# Nanobody edits against the UPF0102 protein GX755_04720

An aspartate on a helix of the target, the UPF0102 protein GX755_04720 from Bacillota, meets a serine, an arginine and a phenylalanine of the starting nanobody. From there the site runs along the helix and across to a neighbouring loop and strand.

Target sequence: MKDKMKDKRKQTGQLGEEIALAYLLDQGYRLLTRNYQCSLGEVDLIVAKQDTLVFVEVRTRHGVRYGSPEESVSRTKRDRVRRVAQYYLKSYSNKDVPIRFDVVGIALGSQNEVVKLNHIQGAF

Starting nanobody (VHH): EVQLVESGGGLVQAGGFLRLSCELRGSISSIAPIAWFRQAPGKEREFVAGMLVLPYYAEFVKGRFTISRDNAKSTVYLQMSSLKPEDTAIYFCARISFDRPSWRPDGAEYWGRGTQVTVSS

Predicted complex (target, then binder):
């Protein structure tokens, strides 16, 4: 039972990442890397629009209650994403590229339909 | 400019098949969320099927229709089978808002001109 609950949360997160990516591509972003991992942590999506490099945290949940999925990314998670970004930039061709950290919050209904999507640019 | 172009409508006998196509042209993304609606004479437009990431169907569809997409061709399809005379309507495709998706006509940002489907008994 507990393992099945963890598997469902993983599947929900994967669906949310697919939805967020589809949304970002629709908005004119280009995908650079998804599920980027290094020794310092992980970032869900790395995308670009024009000359800006954007590191995206995707938050997904069922329902549309108070505490929307985009409202807070913990201080610890924000710090990890910033460190991962600096690590990513070590190999990036333009060291002076503007960077931005975004959150995409997704609320799903009981049939996994999108009820609401909120894109917070420059969330941290 | 955004353009949605429906095709594939026609006259078919009850129990028959049709495949409708919705080509996404202009400045609309090939992965844009698309829905099919239909409008019979004297009735309001009603949702038939939609494709954001996963397919969604109106209850009356009952497995008779399948929505799919080919992003390389910027086209969304509605495969219709087991057609009934009550399926007779003008079928429209529409681009749906990503951030507040609604499977109702007021959730549509852009509409095609429609394609007529007529099912004879």
């Amino acid at each position: 039972m507990k393992d099945k609950m963890k598997d469902k949360r993983k599947q929900t997160g994967q669906l949310g990442e697919e939805i967020a990516l589809a949304y970002l591509l629709d908005q004119g972003y280009r995908l650079l890397t998804r599920n980027y991992q290094c020794s310092l942590g992980e970032v869900d999506l790395i995308v670009a629009k024009q000359d800006t490099l954007v590191f995206v945290e995707v938050r997904t949940r069922h329902g549309v209650r108070y505490g929307s999925p985009e409202e807070s990314v913990s201080r610890t998670k924000r710090d990890r994403v910033r460190r991962v970004a600096q690590y990513y930039l070590k190999s990036y061709s333009n060291k002076d590229v503007p960077i931005r950290f975004d959150v995409v919050g997704i609320a799903l209904g009981s049939q996994n339909e999108v009820v609401k999507l909120n894109h917070i640019q420059g969330a941290f | 400019e955004v353009q949605l172009v429906e095709s594939g409508g026609g006259l078919v006998q009850a129990g028959g098949f049709l495949r409708l196509s919705c080509e996404l042209r202009g400045s609309i993304s090939s992965i844009a969320p698309i829905a099919w609606f239909r409008q019979a004479p004297g009735k309001e437009r009603e949702f038939v099927a939609g494709m954001l990431v996963l397919p969604y169907y109106a209850e009356f569809v009952k497995g008779r229709f399948t929505i799919s997409r080919d992003n390389a061709k910027s086209t969304v399809y509605l495969q219709m089978s087991s057609l009934k005379p009550e399926d007779t309507a003008i079928y429209f495709c529409a681009r749906i808002s990503f951030d507040r998706p609604s499977w109702r006509p007021d959730g549509a940002e852009y509409w095609g001109r429609g394609t007529q489907v007529t099912v004879s008994s």

Numbering is sequential along each chain and follows no antibody scheme. All structures and binding outcomes here come from computation, not measurement.

At the start, the binder's CDR1 lies against target Ala22, Leu25 and that aspartate, Asp26. CDR2 reaches target Leu15, Ile19 and the loop from Asn112 to Val114, while CDR3 spans the helix, the loop and target Leu117. Each mutant is made from the incumbent, the best design so far, and compared with it.

## I31Y/P101F

The model output for I31Y/P101F is improved binding, and the mutant becomes the incumbent. In CDR1, Tyr31 keeps the isoleucine's contact with target Leu25 but not Ala22. In CDR3, Phe101 retains target Val114, adds Ile19 and forms a backbone-to-backbone hydrogen bond with Val114, plausibly using the amide hydrogen that proline lacks.

The pose also shifts. Binder Val53 moves from target Ile19 to Leu21, and binder Leu54 from target Leu15 to Glu18. Binder Leu52 leaves target Val114, and binder Ser29 gains a hydrogen bond to target Asp26. Neither edit can be credited alone.

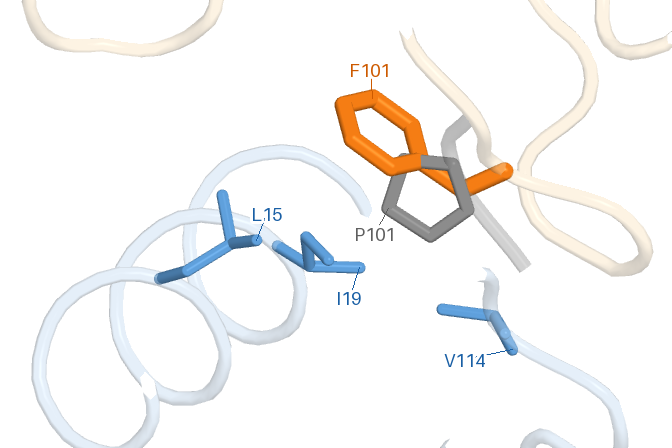
P101F near target Leu15, Ile19 and Val114, with the old binder laid onto the new pose, the old side chain gray, the new one orange and target residues blue. These views use one predicted model apiece and draw its polar contacts as dashes; a bond that most other predictions lack is treated as absent in the text.

## S29A/L52R

Under S29A/L52R, interaction with the target is predicted to be strongly disfavoured, and no reliable pose emerges. Alanine removes the CDR1 hydroxyl that bonds to target Asp26. In CDR2, arginine replaces a leucine resting on target Glu18 and Ile19; its charge complements the glutamate, but it may be too long and polar for that space. Either edit could be responsible.

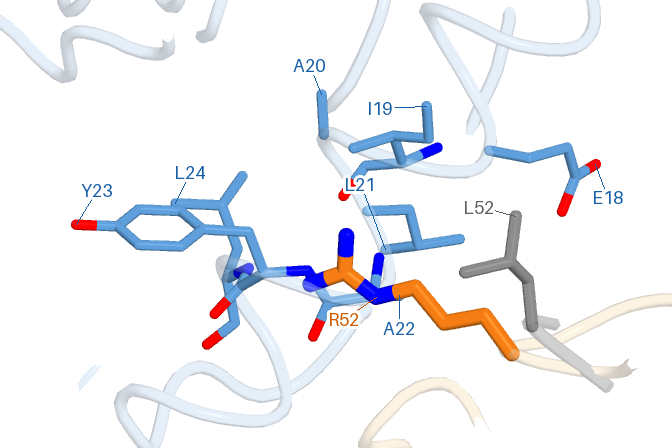
L52R laid onto the incumbent's pose, beside target residues Glu18 through Leu24.

## R95D

If R95D is introduced, the computed verdict for binding is impairment. Arg95 in CDR3 only grazes target Asp26 in the incumbent, and the new aspartate makes no lasting target contact. Little packing is lost, so the likelier cause is electrostatic: a negative charge replaces a positive one near the target's carboxylate.

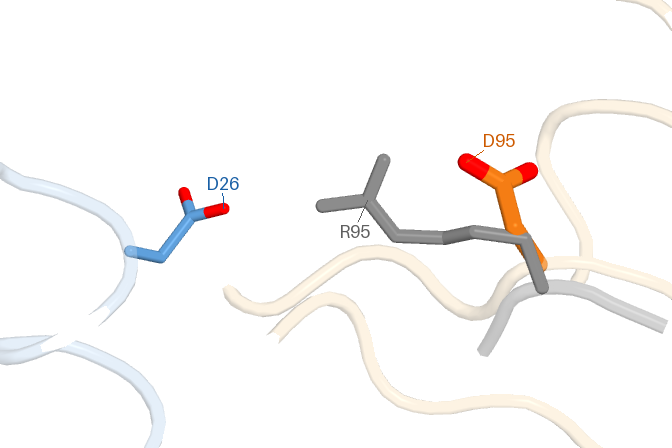
R95D and target Asp26.

## L52F/F98Q

For L52F/F98Q, the model returns greatly impaired binding and cannot place the nanobody with confidence. Phe98 in CDR3 normally covers target Ala22, Tyr23 and Asp26, a surface that polar glutamine probably fills poorly. A ring at binder position 52 may also crowd target Glu18 and Ile19, but the effects are not separated.

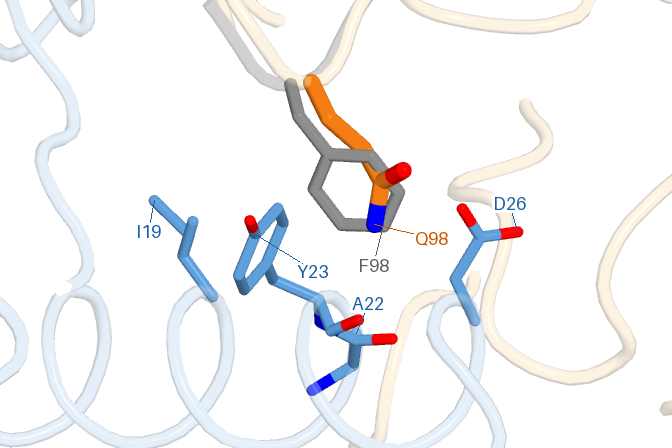
F98Q superposed on the incumbent's pose, with target Ile19, Ala22, Tyr23 and Asp26.

## Y31S/R100W

With Y31S/R100W, the interaction is expected to be disfavoured. Binder Ser31 still touches target Leu25, and Trp100 in CDR3 settles on target Val115, where arginine only brushed Val114. Binder Leu52 adds target Ala22. However, binder Ser29 loses its hydrogen bond to target Asp26 and binder Phe101 comes off target Ile19, losses that may outweigh the new packing.

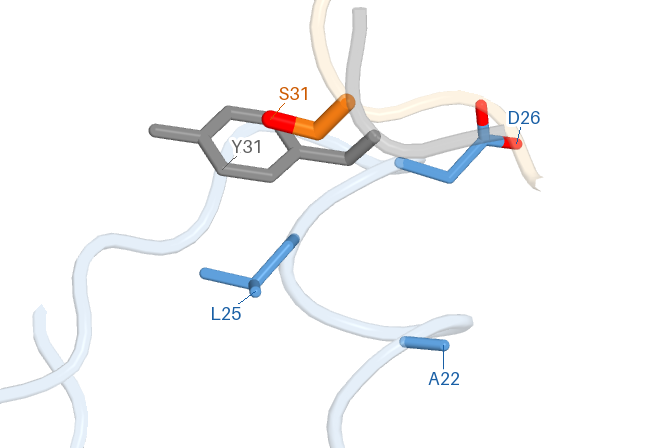
Y31S beside target Ala22, Leu25 and Asp26.

## S29T/Y31K

If S29T/Y31K is introduced, the predicted verdict is essentially no change, so the incumbent stays. Both CDR1 roles survive: threonine supplies a hydroxyl for target Asp26, and lysine lies against target Leu25, presumably through its hydrocarbon stem. Binder Leu52 also picks up target Ala22. In this pairing, binder position 31 does not seem to need a ring.

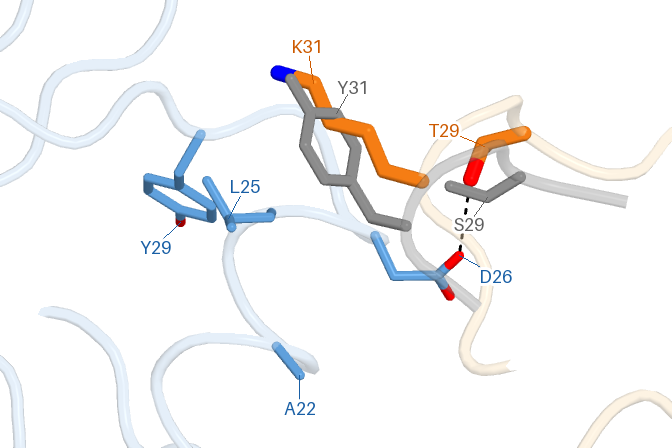
S29T and Y31K with the target's Ala22, Leu25, Asp26 and Tyr29.

## F98M/D99R

The model output for F98M/D99R is impaired binding. Binder Met98 keeps target Tyr23 and reaches Ile19, but gives up Ala22 and Asp26. Binder Arg99 skims target Val114 through Leu117, engaging as loosely as the aspartate did. Binder Leu52 gains target Ala22, while the bond from binder Ser29 to target Asp26 disappears. Thinner coverage of that aspartate is a plausible cause.

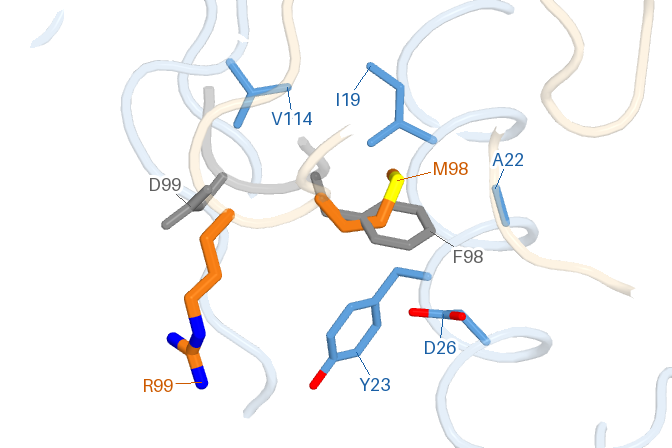
F98M and D99R among target Ile19, Ala22, Tyr23, Asp26 and Val114.

## L52F/R95P

Under L52F/R95P, the modelled interaction is heavily disfavoured, with no dependable pose. Phenylalanine again replaces the leucine on target Glu18 and Ile19, while proline removes a positive charge near target Asp26 and could distort the base of CDR3. Both mutants carrying L52F fare badly, which casts suspicion on it without isolating it.

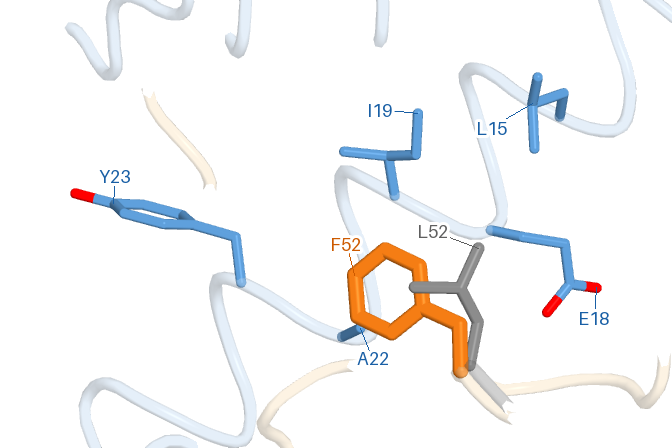
L52F laid onto the incumbent's pose, with target Leu15, Glu18, Ile19, Ala22 and Tyr23.

## Y31T/F98R

With Y31T/F98R in place, the computed verdict is severe impairment, and the complex has no well-defined arrangement. Threonine shortens the side chain facing target Leu25. Arginine at binder position 98 might pair with target Asp26, but it also brings charge to where phenylalanine covers target Ala22 and Tyr23. That mismatch would echo the mutant carrying F98Q.

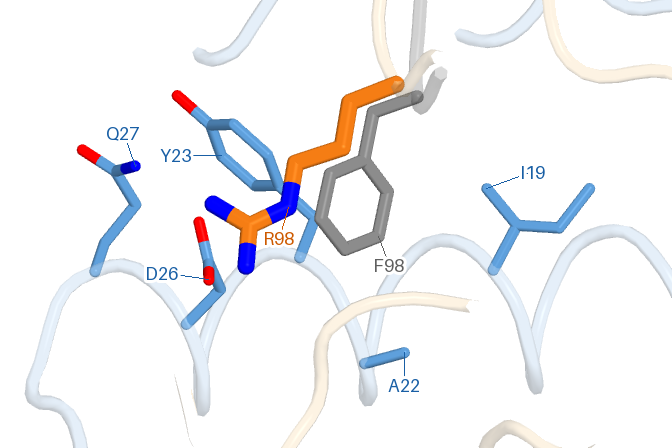
F98R superposed on the incumbent's pose, near target Ile19, Ala22, Tyr23, Asp26 and Gln27.

## V53D/Y56R

For V53D/Y56R, the model gives much weaker binding and no trustworthy placement. Both edits put charge on CDR2 side chains that cover leucines: Val53 on target Leu21, and Tyr56 on target Leu15. Lost hydrophobic contact is a reasonable explanation, and the new aspartate may also be repelled by target Glu18.

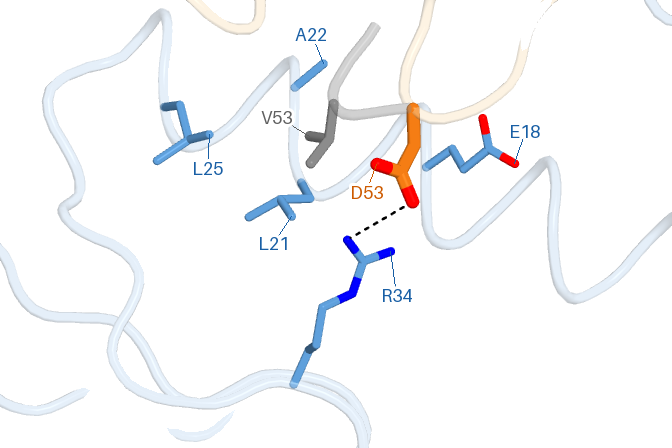
V53D with target Glu18, Leu21, Ala22, Leu25 and Arg34.

## L52N/F101Y

Under L52N/F101Y, interaction is predicted to be sharply disfavoured, leaving the pose uncertain. Binder Leu52 and Phe101 both lean on target Ile19 in the incumbent. The replacements bring an amide and a hydroxyl toward that nonpolar side chain, and either could be costly to bury without a hydrogen-bond partner.

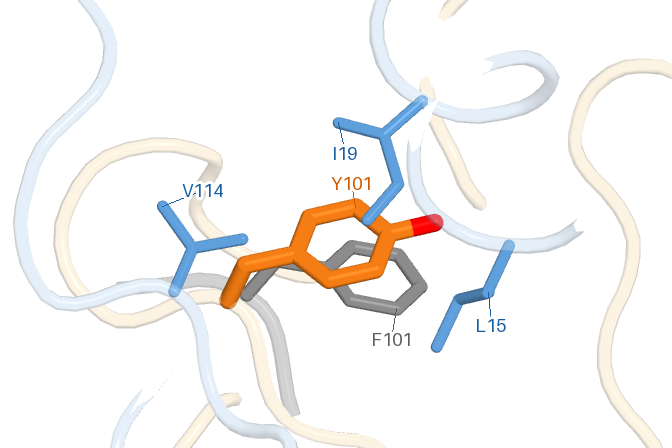
F101Y laid onto the incumbent's pose, beside target Leu15, Ile19 and Val114.

## L52V/V53I

If L52V/V53I is introduced, modelled binding is about the same, and the edits are not kept. The smaller binder Val52 holds target Glu18 but loses Ile19. The larger binder Ile53 keeps target Leu21, adds Glu18 and Ala22, and hydrogen-bonds to Glu18 through its backbone. These changes may offset each other, with both positions remaining aliphatic.

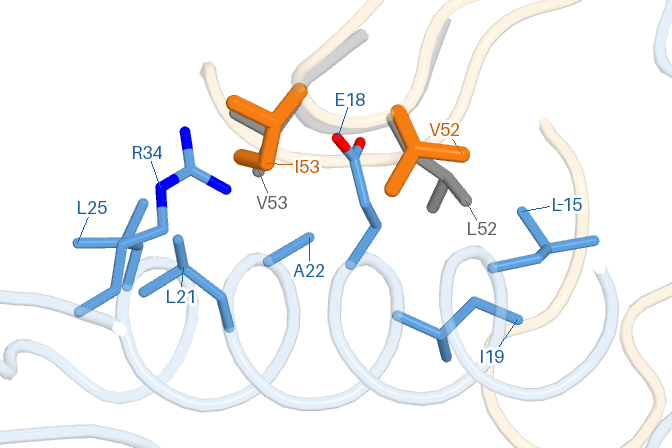
L52V and V53I with target Leu15, Glu18, Ile19, Leu21, Ala22, Leu25 and Arg34.

## L54S

The model output for L54S is improved binding, making this mutant the incumbent. Leu54 in CDR2 lies against target Glu18 and bonds to it through the backbone. Serine keeps that bond and adds another from its hydroxyl, while the backbone of binder Val53 also engages the glutamate. A small hydrogen-bond donor appears to suit this carboxylate better than a hydrocarbon does.

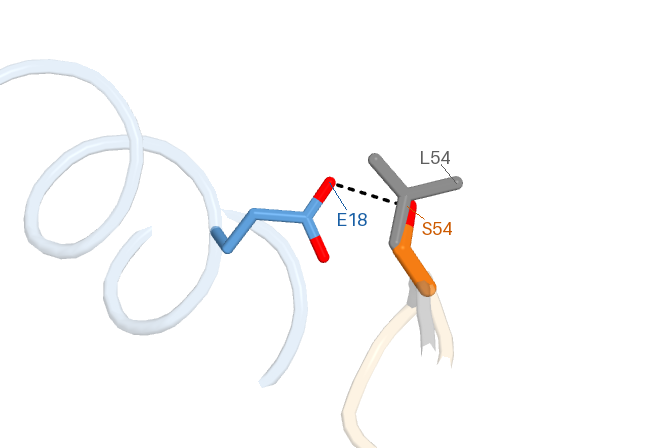
L54S and target Glu18.

## D99H/E109D

Under D99H/E109D, interaction is predicted to be favoured, and both CDR3 edits carry forward. Binder Asp99 scarcely reaches target Val114 and Val115, whereas histidine rests against target Tyr23. Binder Tyr31 also gains contact with target Asp26. Binder residue 109 has no stable target contact in either form, so the histidine offers the more visible explanation, though its contribution is not isolated.

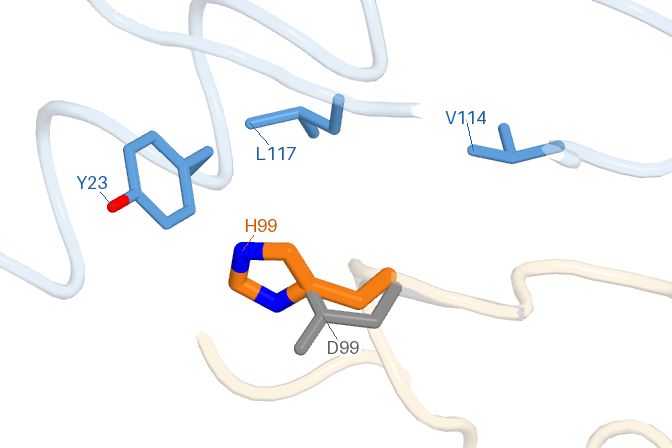
D99H near target Tyr23, Val114 and Leu117.

## L52R

If L52R is introduced alone, the computed verdict is severe impairment, with no credible pose. In this incumbent, binder Leu52 nests among target Glu18, Ile19 and Ala22. Arginine is enough to upset the complex without S29A, probably because a long, charged side chain cannot fit so close to the helix.

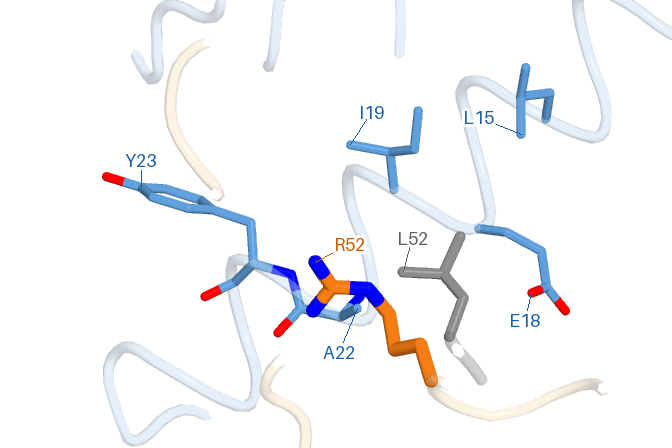
L52R superposed on the incumbent's pose, with target Leu15, Glu18, Ile19, Ala22 and Tyr23.

## Y31S/H99Y

For Y31S/H99Y, the model reports impaired binding. Binder Ser31 hardly reaches target Leu25, where tyrosine covered both Leu25 and Asp26. Binder Tyr99 lies on target Leu117 instead of Tyr23. Target Asp26 gains a salt bridge with binder Arg95 but loses its bond to binder Ser29. That bond is lost in both Y31S mutants, suggesting that a longer residue 31 helps position CDR1.

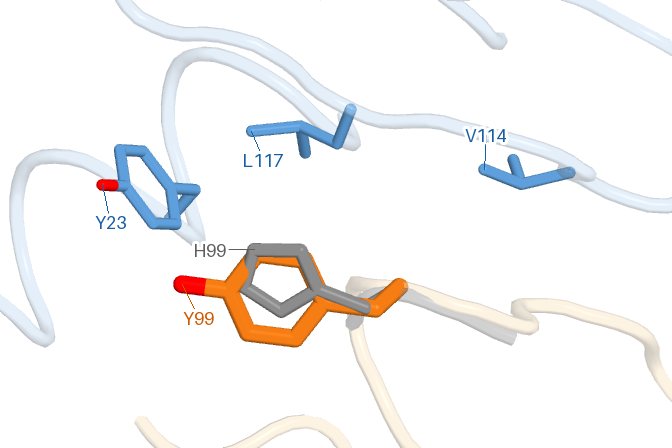
H99Y beside target Tyr23, Val114 and Leu117.

## H99T/R104N

With H99T/R104N, the interaction is expected to be disfavoured. Binder Thr99 gives up target Tyr23 for glancing contact with Val114 and Val115. Further along CDR3, Arg104 hydrogen-bonds to target Gln111, which the shorter asparagine only just reaches. Either loss could account for the result.

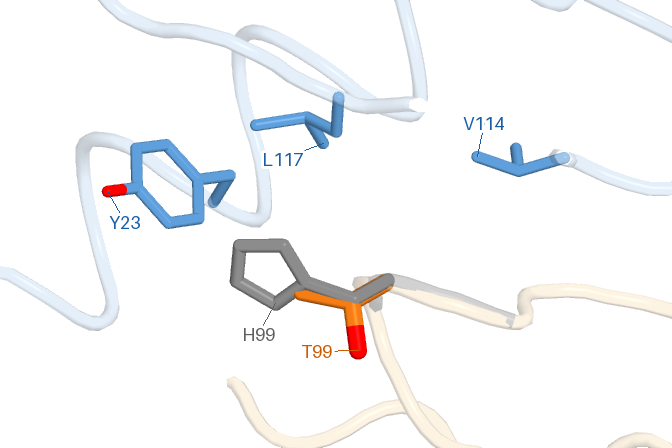
H99T with target Tyr23, Val114 and Leu117.

## F101D

If F101D is introduced, the predicted verdict is a large impairment. The phenylalanine's packing against target Ile19 and Val114 vanishes along with its backbone bond, leaving aspartate faintly touching target Val115. The pose shifts: target Asp26 gains a salt bridge with binder Arg95 but loses the Ser29 bond and Tyr31 contact, and binder Leu52 leaves target Glu18. Aspartate has an amide hydrogen too, so the backbone pairing probably depends on a suitable side chain holding it in place.

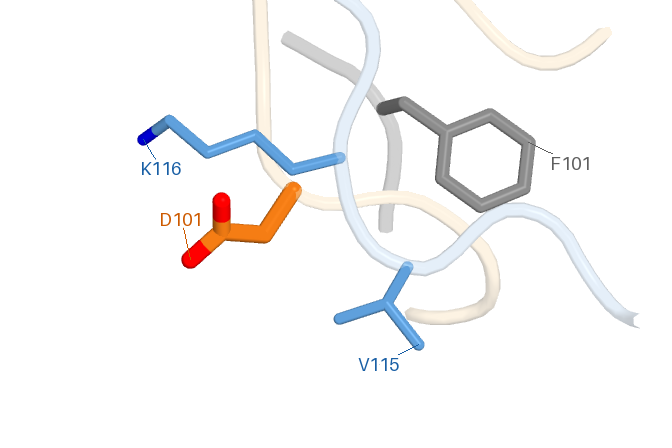
F101D near target Val115 and Lys116, with the old binder laid onto the new pose.

## I31Y/L54S/D99H/P101F/E109D

The best design overall carries I31Y/L54S/D99H/P101F/E109D. It is predicted to bind far better than the starting nanobody, and its interface is modelled with confidence.

Final sequence: EVQLVESGGGLVQAGGFLRLSCELRGSISSYAPIAWFRQAPGKEREFVAGMLVSPYYAEFVKGRFTISRDNAKSTVYLQMSSLKPEDTAIYFCARISFHRFSWRPDGADYWGRGTQVTVSS

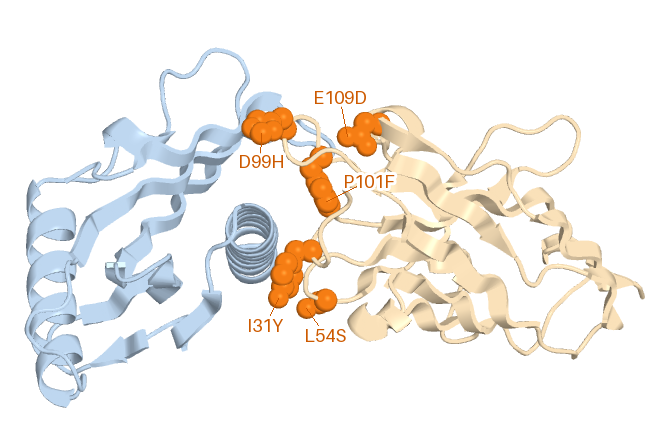
The whole final complex, with the target pale blue, the binder pale orange and side chains that differ from the start as orange spheres.

## What this target wants from a binder

The predictions favour a hydrophobic centre on the target helix. Binder positions 52 and 53 suit aliphatic side chains, which cover target Glu18, Ile19, Leu21 and Ala22, while binder Tyr56 covers target Leu15. Phenylalanine is preferred at binder position 101, bridging target Ile19 and Val114, and apparently at 98, over target Ala22, Tyr23 and Asp26.

Around that centre, they favour small hydroxyl side chains facing the acids: binder Ser54 for target Glu18, and serine or threonine at binder position 29 for target Asp26. Arginine does better than aspartate at binder position 95. Paired edits suggest, less firmly, a long side chain at binder position 31 for target Leu25, histidine at 99 for target Tyr23 and arginine at 104 for target Gln111.

The clearest thing to avoid is charge in the centre, where L52R and F101D each sharply reduce predicted binding alone. Polar or charged replacements at binder positions 53, 56 and 98, phenylalanine or asparagine at 52, and tyrosine at 101 also look risky, although each appears only alongside another edit.